# Tuning an antibody Fv against an integron gene cassette protein

The target is an integron gene cassette protein from Xanthomonadaceae.

Target sequence: MAMEKLSAYEQRAIEAIAASDPQRDVILAQLATGKCASRDYTGVGLYTNLAVDPSAALLDEARWKIEDMPKGHAEHPELPDGAGLILWVKDGYISCLESYTYEGSWPQDESLFRLAT

Starting Fv, numbered sequentially along each chain: VH: EVQLVESGGGLVQPGGSLKLSCAASGFDFSDYEINWVRQAPGKGLEWVARIESKIFDYDTYYADSVKDRFTISRDDSKNTAYLQMNNLKTEDTAVYYCARQPDFTGSGLDYWGQGTLVTVSS VL: QTVVTQEPSLTVSPGGTVTLTCGSSTGAVGLDYPPNWVQQKPGQAPRGLIGSTDSRLSGTPARFSGSLLGGKAALTLSGVQPEDEAEYYCLLDNETYVVFGGGTKLTVL

Every structure and binding outcome here is predicted by computation rather than measured.

## 1. Light-chain S55Y

According to the structural model, light-chain S55Y increases binding to the target. Ser55, in CDR-L2, only grazes the target's Arg12, whereas tyrosine reaches far enough to lie against it. Arg12 sits on a helix, and an arginine's long stem and flat, charged tip both make good partners for an aromatic ring. That fuller contact is the likely source of the gain, and the mutant becomes the running best.

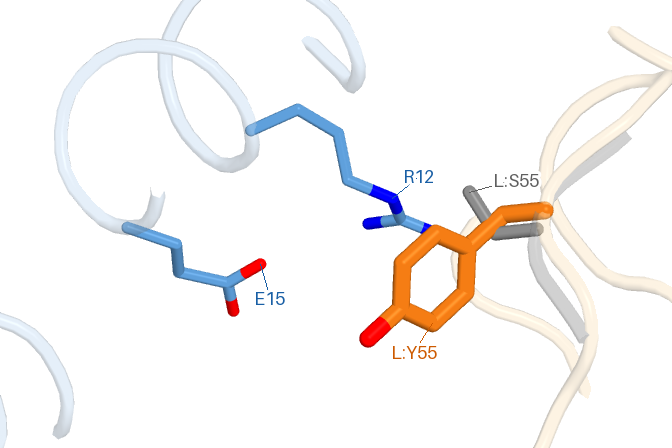
Light-chain S55Y, with the old side chain in gray, the new one in orange, and target residues Arg12 and Glu15 in blue. Only one of the repeated predictions is pictured each time, with dashes for its possible hydrogen bonds; the text goes by what most predictions agree on, which may be fewer bonds.

## 2. Heavy-chain D31K

For heavy-chain D31K, the prediction is essentially no change from the running best. Asp31 in CDR-H1 brushes the target's Ala32 and Thr33. Lysine keeps only the faint contact with Ala32, while elsewhere light-chain Pro34 settles against the target's Ser111. Neither of the aspartate's target neighbors is charged, which may be why reversing the charge matters so little. Asp31 stays.

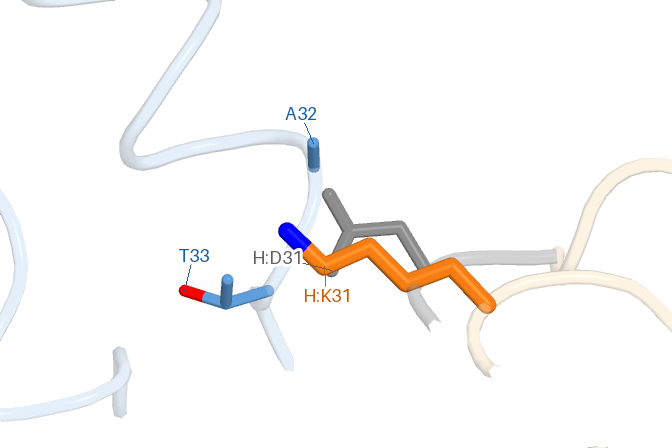
Heavy-chain D31K beside target residues Ala32 and Thr33.

## 3. Heavy-chain D103Y

The model says heavy-chain D103Y greatly weakens the interface with the target. Asp103 in CDR-H3 makes only glancing contact with the target's Lys5 and Ala32. With tyrosine there, the complex cannot be placed reliably, so there are no new contacts to interpret. The ring may be too large for the space, or the aspartate may help shape the loop and complement the nearby lysine's charge. The change is dropped.

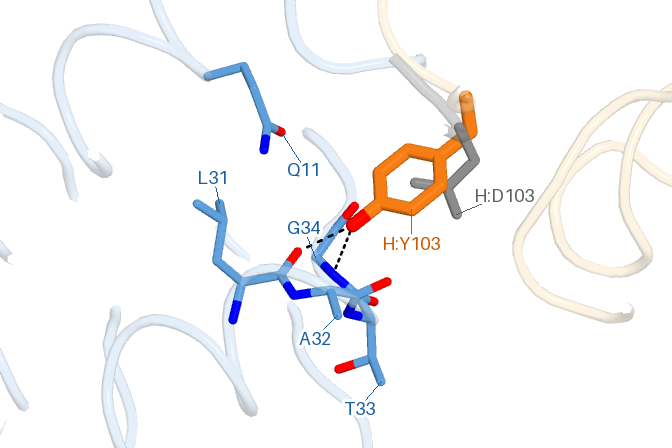
Heavy-chain D103Y with target residues Gln11, Leu31, Ala32, Thr33 and Gly34.

## 4. Heavy-chain I55A

There is reason to expect that heavy-chain I55A makes binding to the target stronger. Ile55 in CDR-H2 rests against the target's Thr33 and Lys35, and its backbone forms a hydrogen bond to Lys35, a strand residue. Alanine gives up the packing but keeps the hydrogen bond.

Lost contact does not by itself explain a gain. One possibility is that the branched isoleucine crowds this spot, and a methyl group lets the loop sit more comfortably. The change joins light-chain S55Y in the running best.

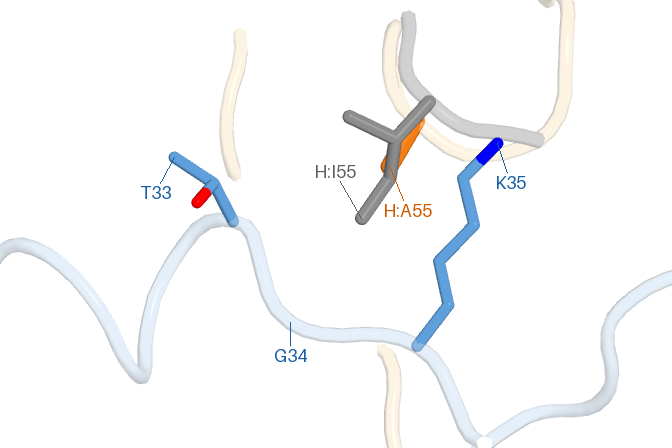
Heavy-chain I55A next to target residues Thr33, Gly34 and Lys35.

## 5. Light-chain L31G

With light-chain L31G, the binder's predicted hold on the target is neither tighter nor looser. Leu31 in CDR-L1 skims the target's Asp109, and glycine makes similarly faint contact with Asp109 and Ser111. Elsewhere, heavy-chain Ala55 gains packing against the target's Lys35, while heavy-chain Asp31 and light-chain Tyr55 lose their close contact with the target's Ala32 and Arg12, respectively. These shifts apparently add up to little, and Leu31 is retained.

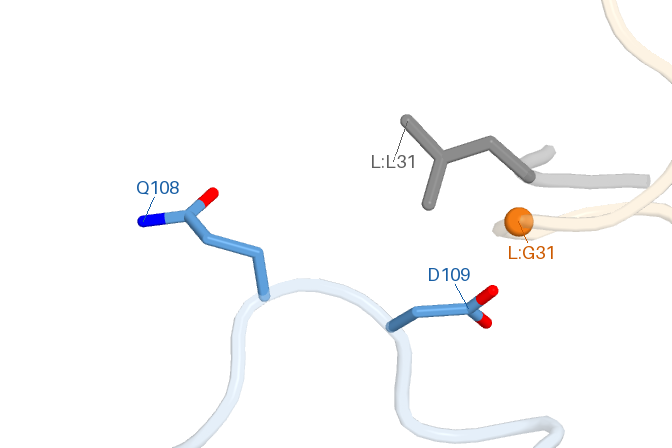
Light-chain L31G near target residues Gln108 and Asp109.

## 6. Heavy-chain F104M

Relative to the running best, heavy-chain F104M is predicted to bind far worse. Phe104 in CDR-H3 nestles against the target's Leu6, Ala8 and Gln11, where a loop runs into a helix. The methionine mutant yields no trustworthy bound arrangement. Methionine is also hydrophobic, but it is slender and flexible, so the result suggests that this patch needs the broad, rigid face of a ring. Phe104 stays.

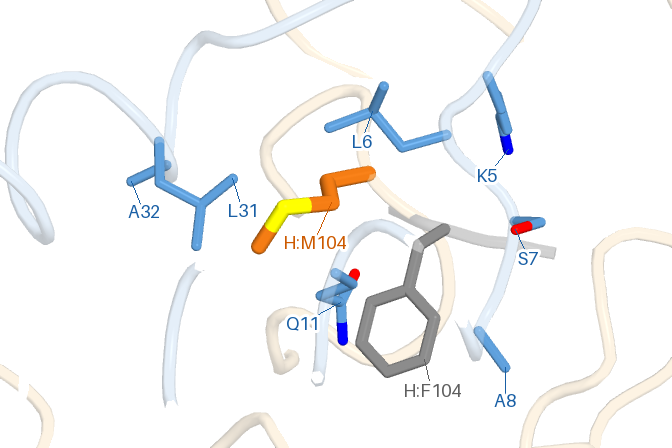
Heavy-chain F104M among target residues including Leu6, Ala8 and Gln11.

## 7. Light-chain D32K

According to the structural model, light-chain D32K increases binding to the target. Neither aspartate nor lysine at this CDR-L1 position makes a lasting contact with the target, so direct contacts do not explain the result. Swapping a negative charge for a positive one could act through longer-range electrostatics or the shape of the loop, though both are conjecture. The change is carried forward alongside light-chain S55Y and heavy-chain I55A.

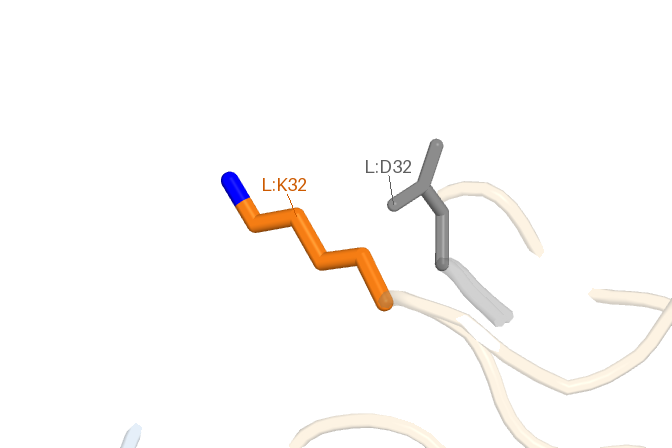
Light-chain D32K, with no target residue close enough to be drawn.

## 8. Heavy-chain T105P

For heavy-chain T105P, the prediction is a large regression from the running best. Thr105 in CDR-H3 forms backbone-to-backbone hydrogen bonds with the target's Leu6 and Ala8, and its side chain also bonds to the backbone of Leu6. With proline, the model cannot settle on how the partners meet.

Proline has neither a backbone NH nor a hydroxyl to donate a hydrogen bond, and its ring restricts the shapes the loop can take. It probably breaks this close pairing of main chains. Thr105 is kept.

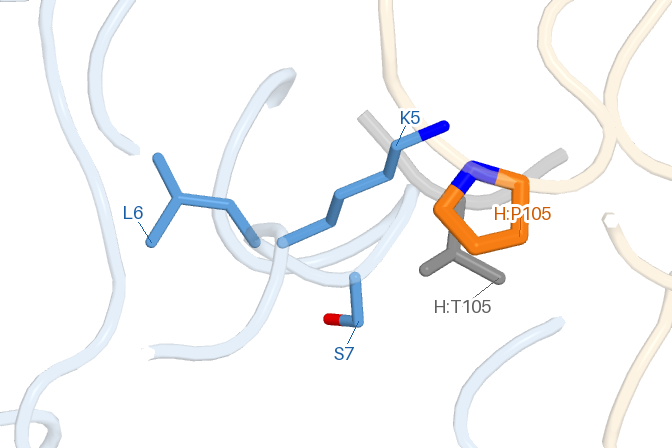
Heavy-chain T105P alongside target residues Lys5, Leu6 and Ser7.

## 9. Light-chain E95Y

The model says light-chain E95Y weakens the interface with the target. Glu95 in CDR-L3 lies just within reach of the target's Lys5, while tyrosine finds no consistent partner. A close approach between the like charges of heavy-chain Arg50 and the target's Lys5 also disappears. That might sound helpful, but it could instead reflect a bulky ring disturbing the arrangement around the lysine. The running best is unchanged.

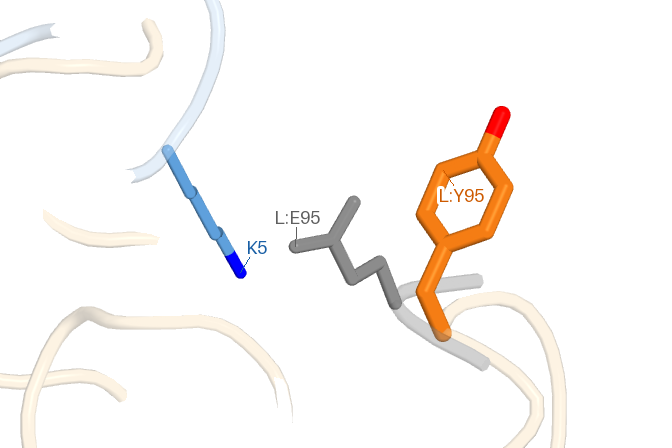
Light-chain E95Y and the target's Lys5.

## 10. Light-chain E95N

There is reason to expect that light-chain E95N makes binding to the target stronger. Asparagine touches the target's Lys5 only lightly, just as glutamate does, so the contacts offer no clear explanation. That lysine already has salt bridges to heavy-chain Glu33 and Glu52, and a compact, neutral amide may fit the edge of this cluster better than another long acid. Asn95 becomes part of the running best.

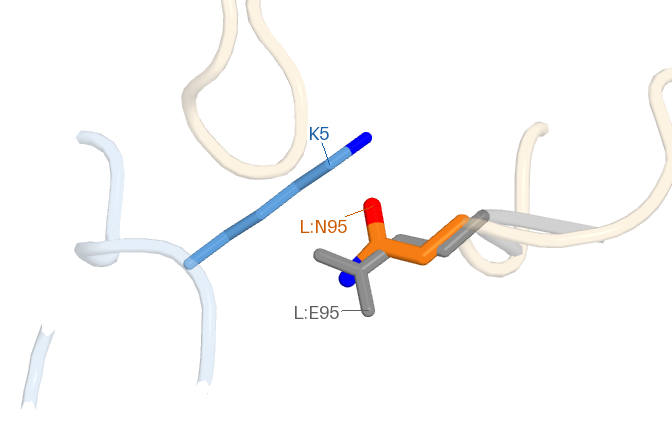
Light-chain E95N and the target's Lys5.

## 11. Light-chain S52Y

With light-chain S52Y, the binder's predicted hold on the target is much looser. Ser52 in CDR-L2 makes marginal contact with the target's helix at Ala8 and Arg12. Tyrosine presses against both, but light-chain Leu31 loses its packing against the target's Asp109.

The ring may act as a wedge, gaining local contact while pushing the rest of the light chain out of position. The same substitution is favored at nearby light-chain position 55, which suggests that available room matters as much as chemistry. Ser52 stays.

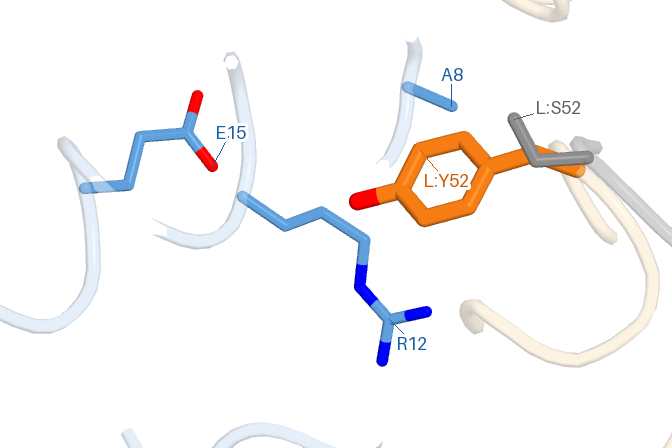
Light-chain S52Y with target residues Ala8, Arg12 and Glu15.

## 12. Light-chain N95W

Relative to the running best, light-chain N95W is predicted to bind far worse. Tryptophan keeps asparagine's faint contact with the target's Lys5 and extends to Glu4, but it lies snugly against neither. A large, mostly nonpolar ring seems poorly suited to this charged stretch of loop, in line with the tyrosine result at the same position. The change is discarded.

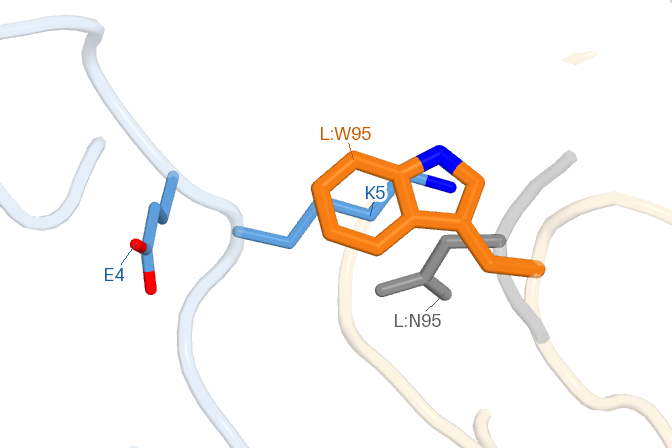
Light-chain N95W near target residues Glu4 and Lys5.

## 13. Light-chain N95Q

According to the structural model, light-chain N95Q decreases binding to the target. Glutamine carries the same amide as asparagine on a chain one carbon longer, and both just graze the target's Lys5, so the contacts do not separate them. Since glutamine and glutamate are similar in length and both trail asparagine, the preference may concern reach more than charge alone. Asn95 remains.

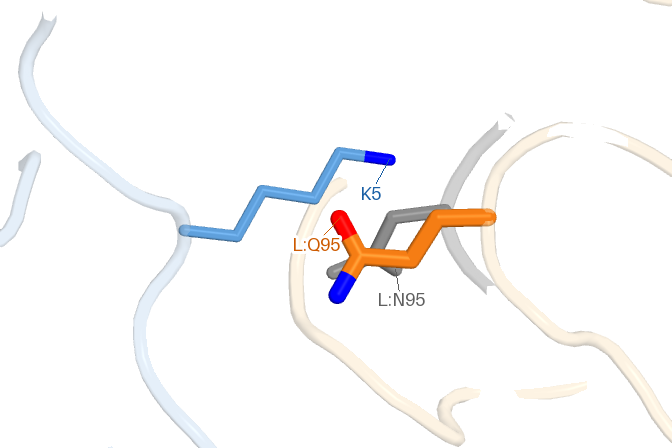
Light-chain N95Q and the target's Lys5.

## 14. Light-chain N95S

For light-chain N95S, the prediction is a regression from the running best. Serine is small and polar, but it does not maintain even asparagine's light contact with the target's Lys5. Smallness alone therefore seems insufficient. Taken together, the mutants at this position suggest that asparagine holds a polar group at about the distance the site allows, and it stays in place.

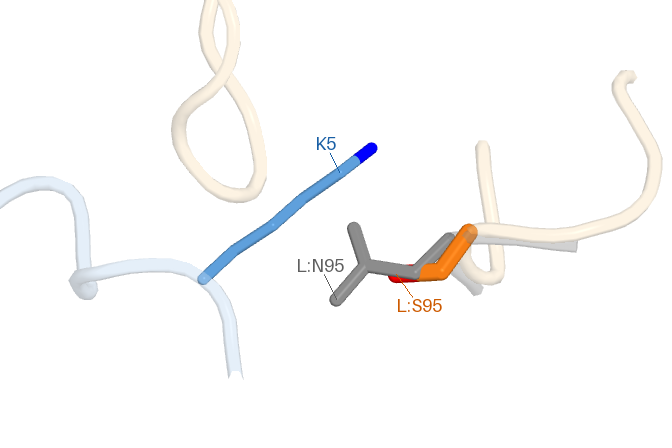
Light-chain N95S and the target's Lys5.

## 15. Light-chain T53S

The model says light-chain T53S leaves the interface with the target about as strong as before. Threonine and serine at this CDR-L2 position both brush the target's Ser111. The change keeps the hydroxyl and removes a methyl group that apparently contributes little. The running best keeps Thr53.

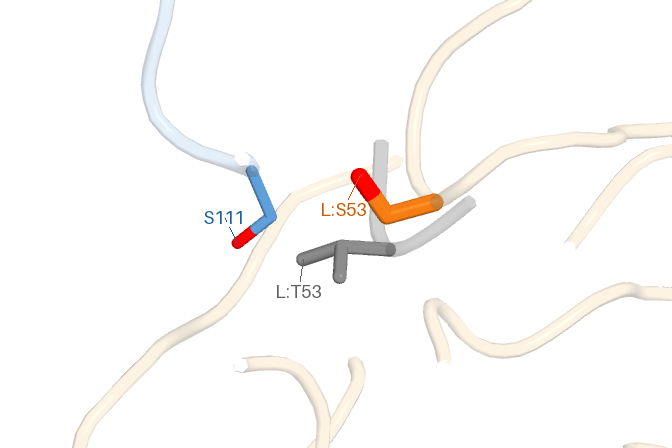
Light-chain T53S beside the target's Ser111.

## The best design

The best design overall combines heavy-chain I55A with light-chain D32K/S55Y/E95N. It is predicted to bind far better than the starting Fv, and its interface is modelled with confidence.

Final sequence: VH: EVQLVESGGGLVQPGGSLKLSCAASGFDFSDYEINWVRQAPGKGLEWVARIESKAFDYDTYYADSVKDRFTISRDDSKNTAYLQMNNLKTEDTAVYYCARQPDFTGSGLDYWGQGTLVTVSS VL: QTVVTQEPSLTVSPGGTVTLTCGSSTGAVGLKYPPNWVQQKPGQAPRGLIGSTDYRLSGTPARFSGSLLGGKAALTLSGVQPEDEAEYYCLLDNNTYVVFGGGTKLTVL

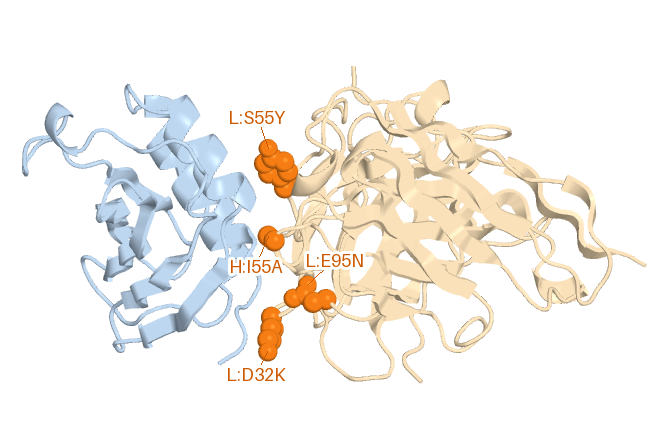
The whole final complex, with the target in pale blue, the binder in pale orange, and side chains that differ from the start as orange spheres.

## What this target wants from a binder

The predictions favor an interface anchored on heavy-chain CDR-H3. Phe104 supplies an aromatic face for the target's Leu6, Ala8 and Gln11, while Thr105 pairs its backbone with the target's. Methionine at 104, proline at 105 and tyrosine in place of the neighboring Asp103 each carry a large predicted cost, so this stretch is best preserved.

Around that anchor, heavy-chain Glu33 and Glu52 form salt bridges with the target's Lys5, with heavy-chain Arg50 close by despite its like charge. Heavy-chain Phe56 lies against the target's Glu4, Lys5 and Lys35. None of these binder positions is varied here, so their roles rest on the modelled structure alone. At heavy-chain position 55, alanine is favored over isoleucine and is enough to retain the backbone hydrogen bond to the target's Lys35.

On the light chain, the predictions favor tyrosine at 55 against the target's Arg12, a small serine at 52, and lysine over aspartate at 32, even without a steady contact. At 95, asparagine outranks the longer, shorter and aromatic alternatives tried. Light-chain Leu31 and Pro34 meet the target's Asp109 and Ser111, and this edge looks forgiving, since light-chain L31G and T53S make little predicted difference.

The main thing to avoid is adding a large ring simply because a residue makes little contact. That improves predicted binding at light-chain position 55, but lowers it at light-chain positions 52 and 95 and at heavy-chain position 103.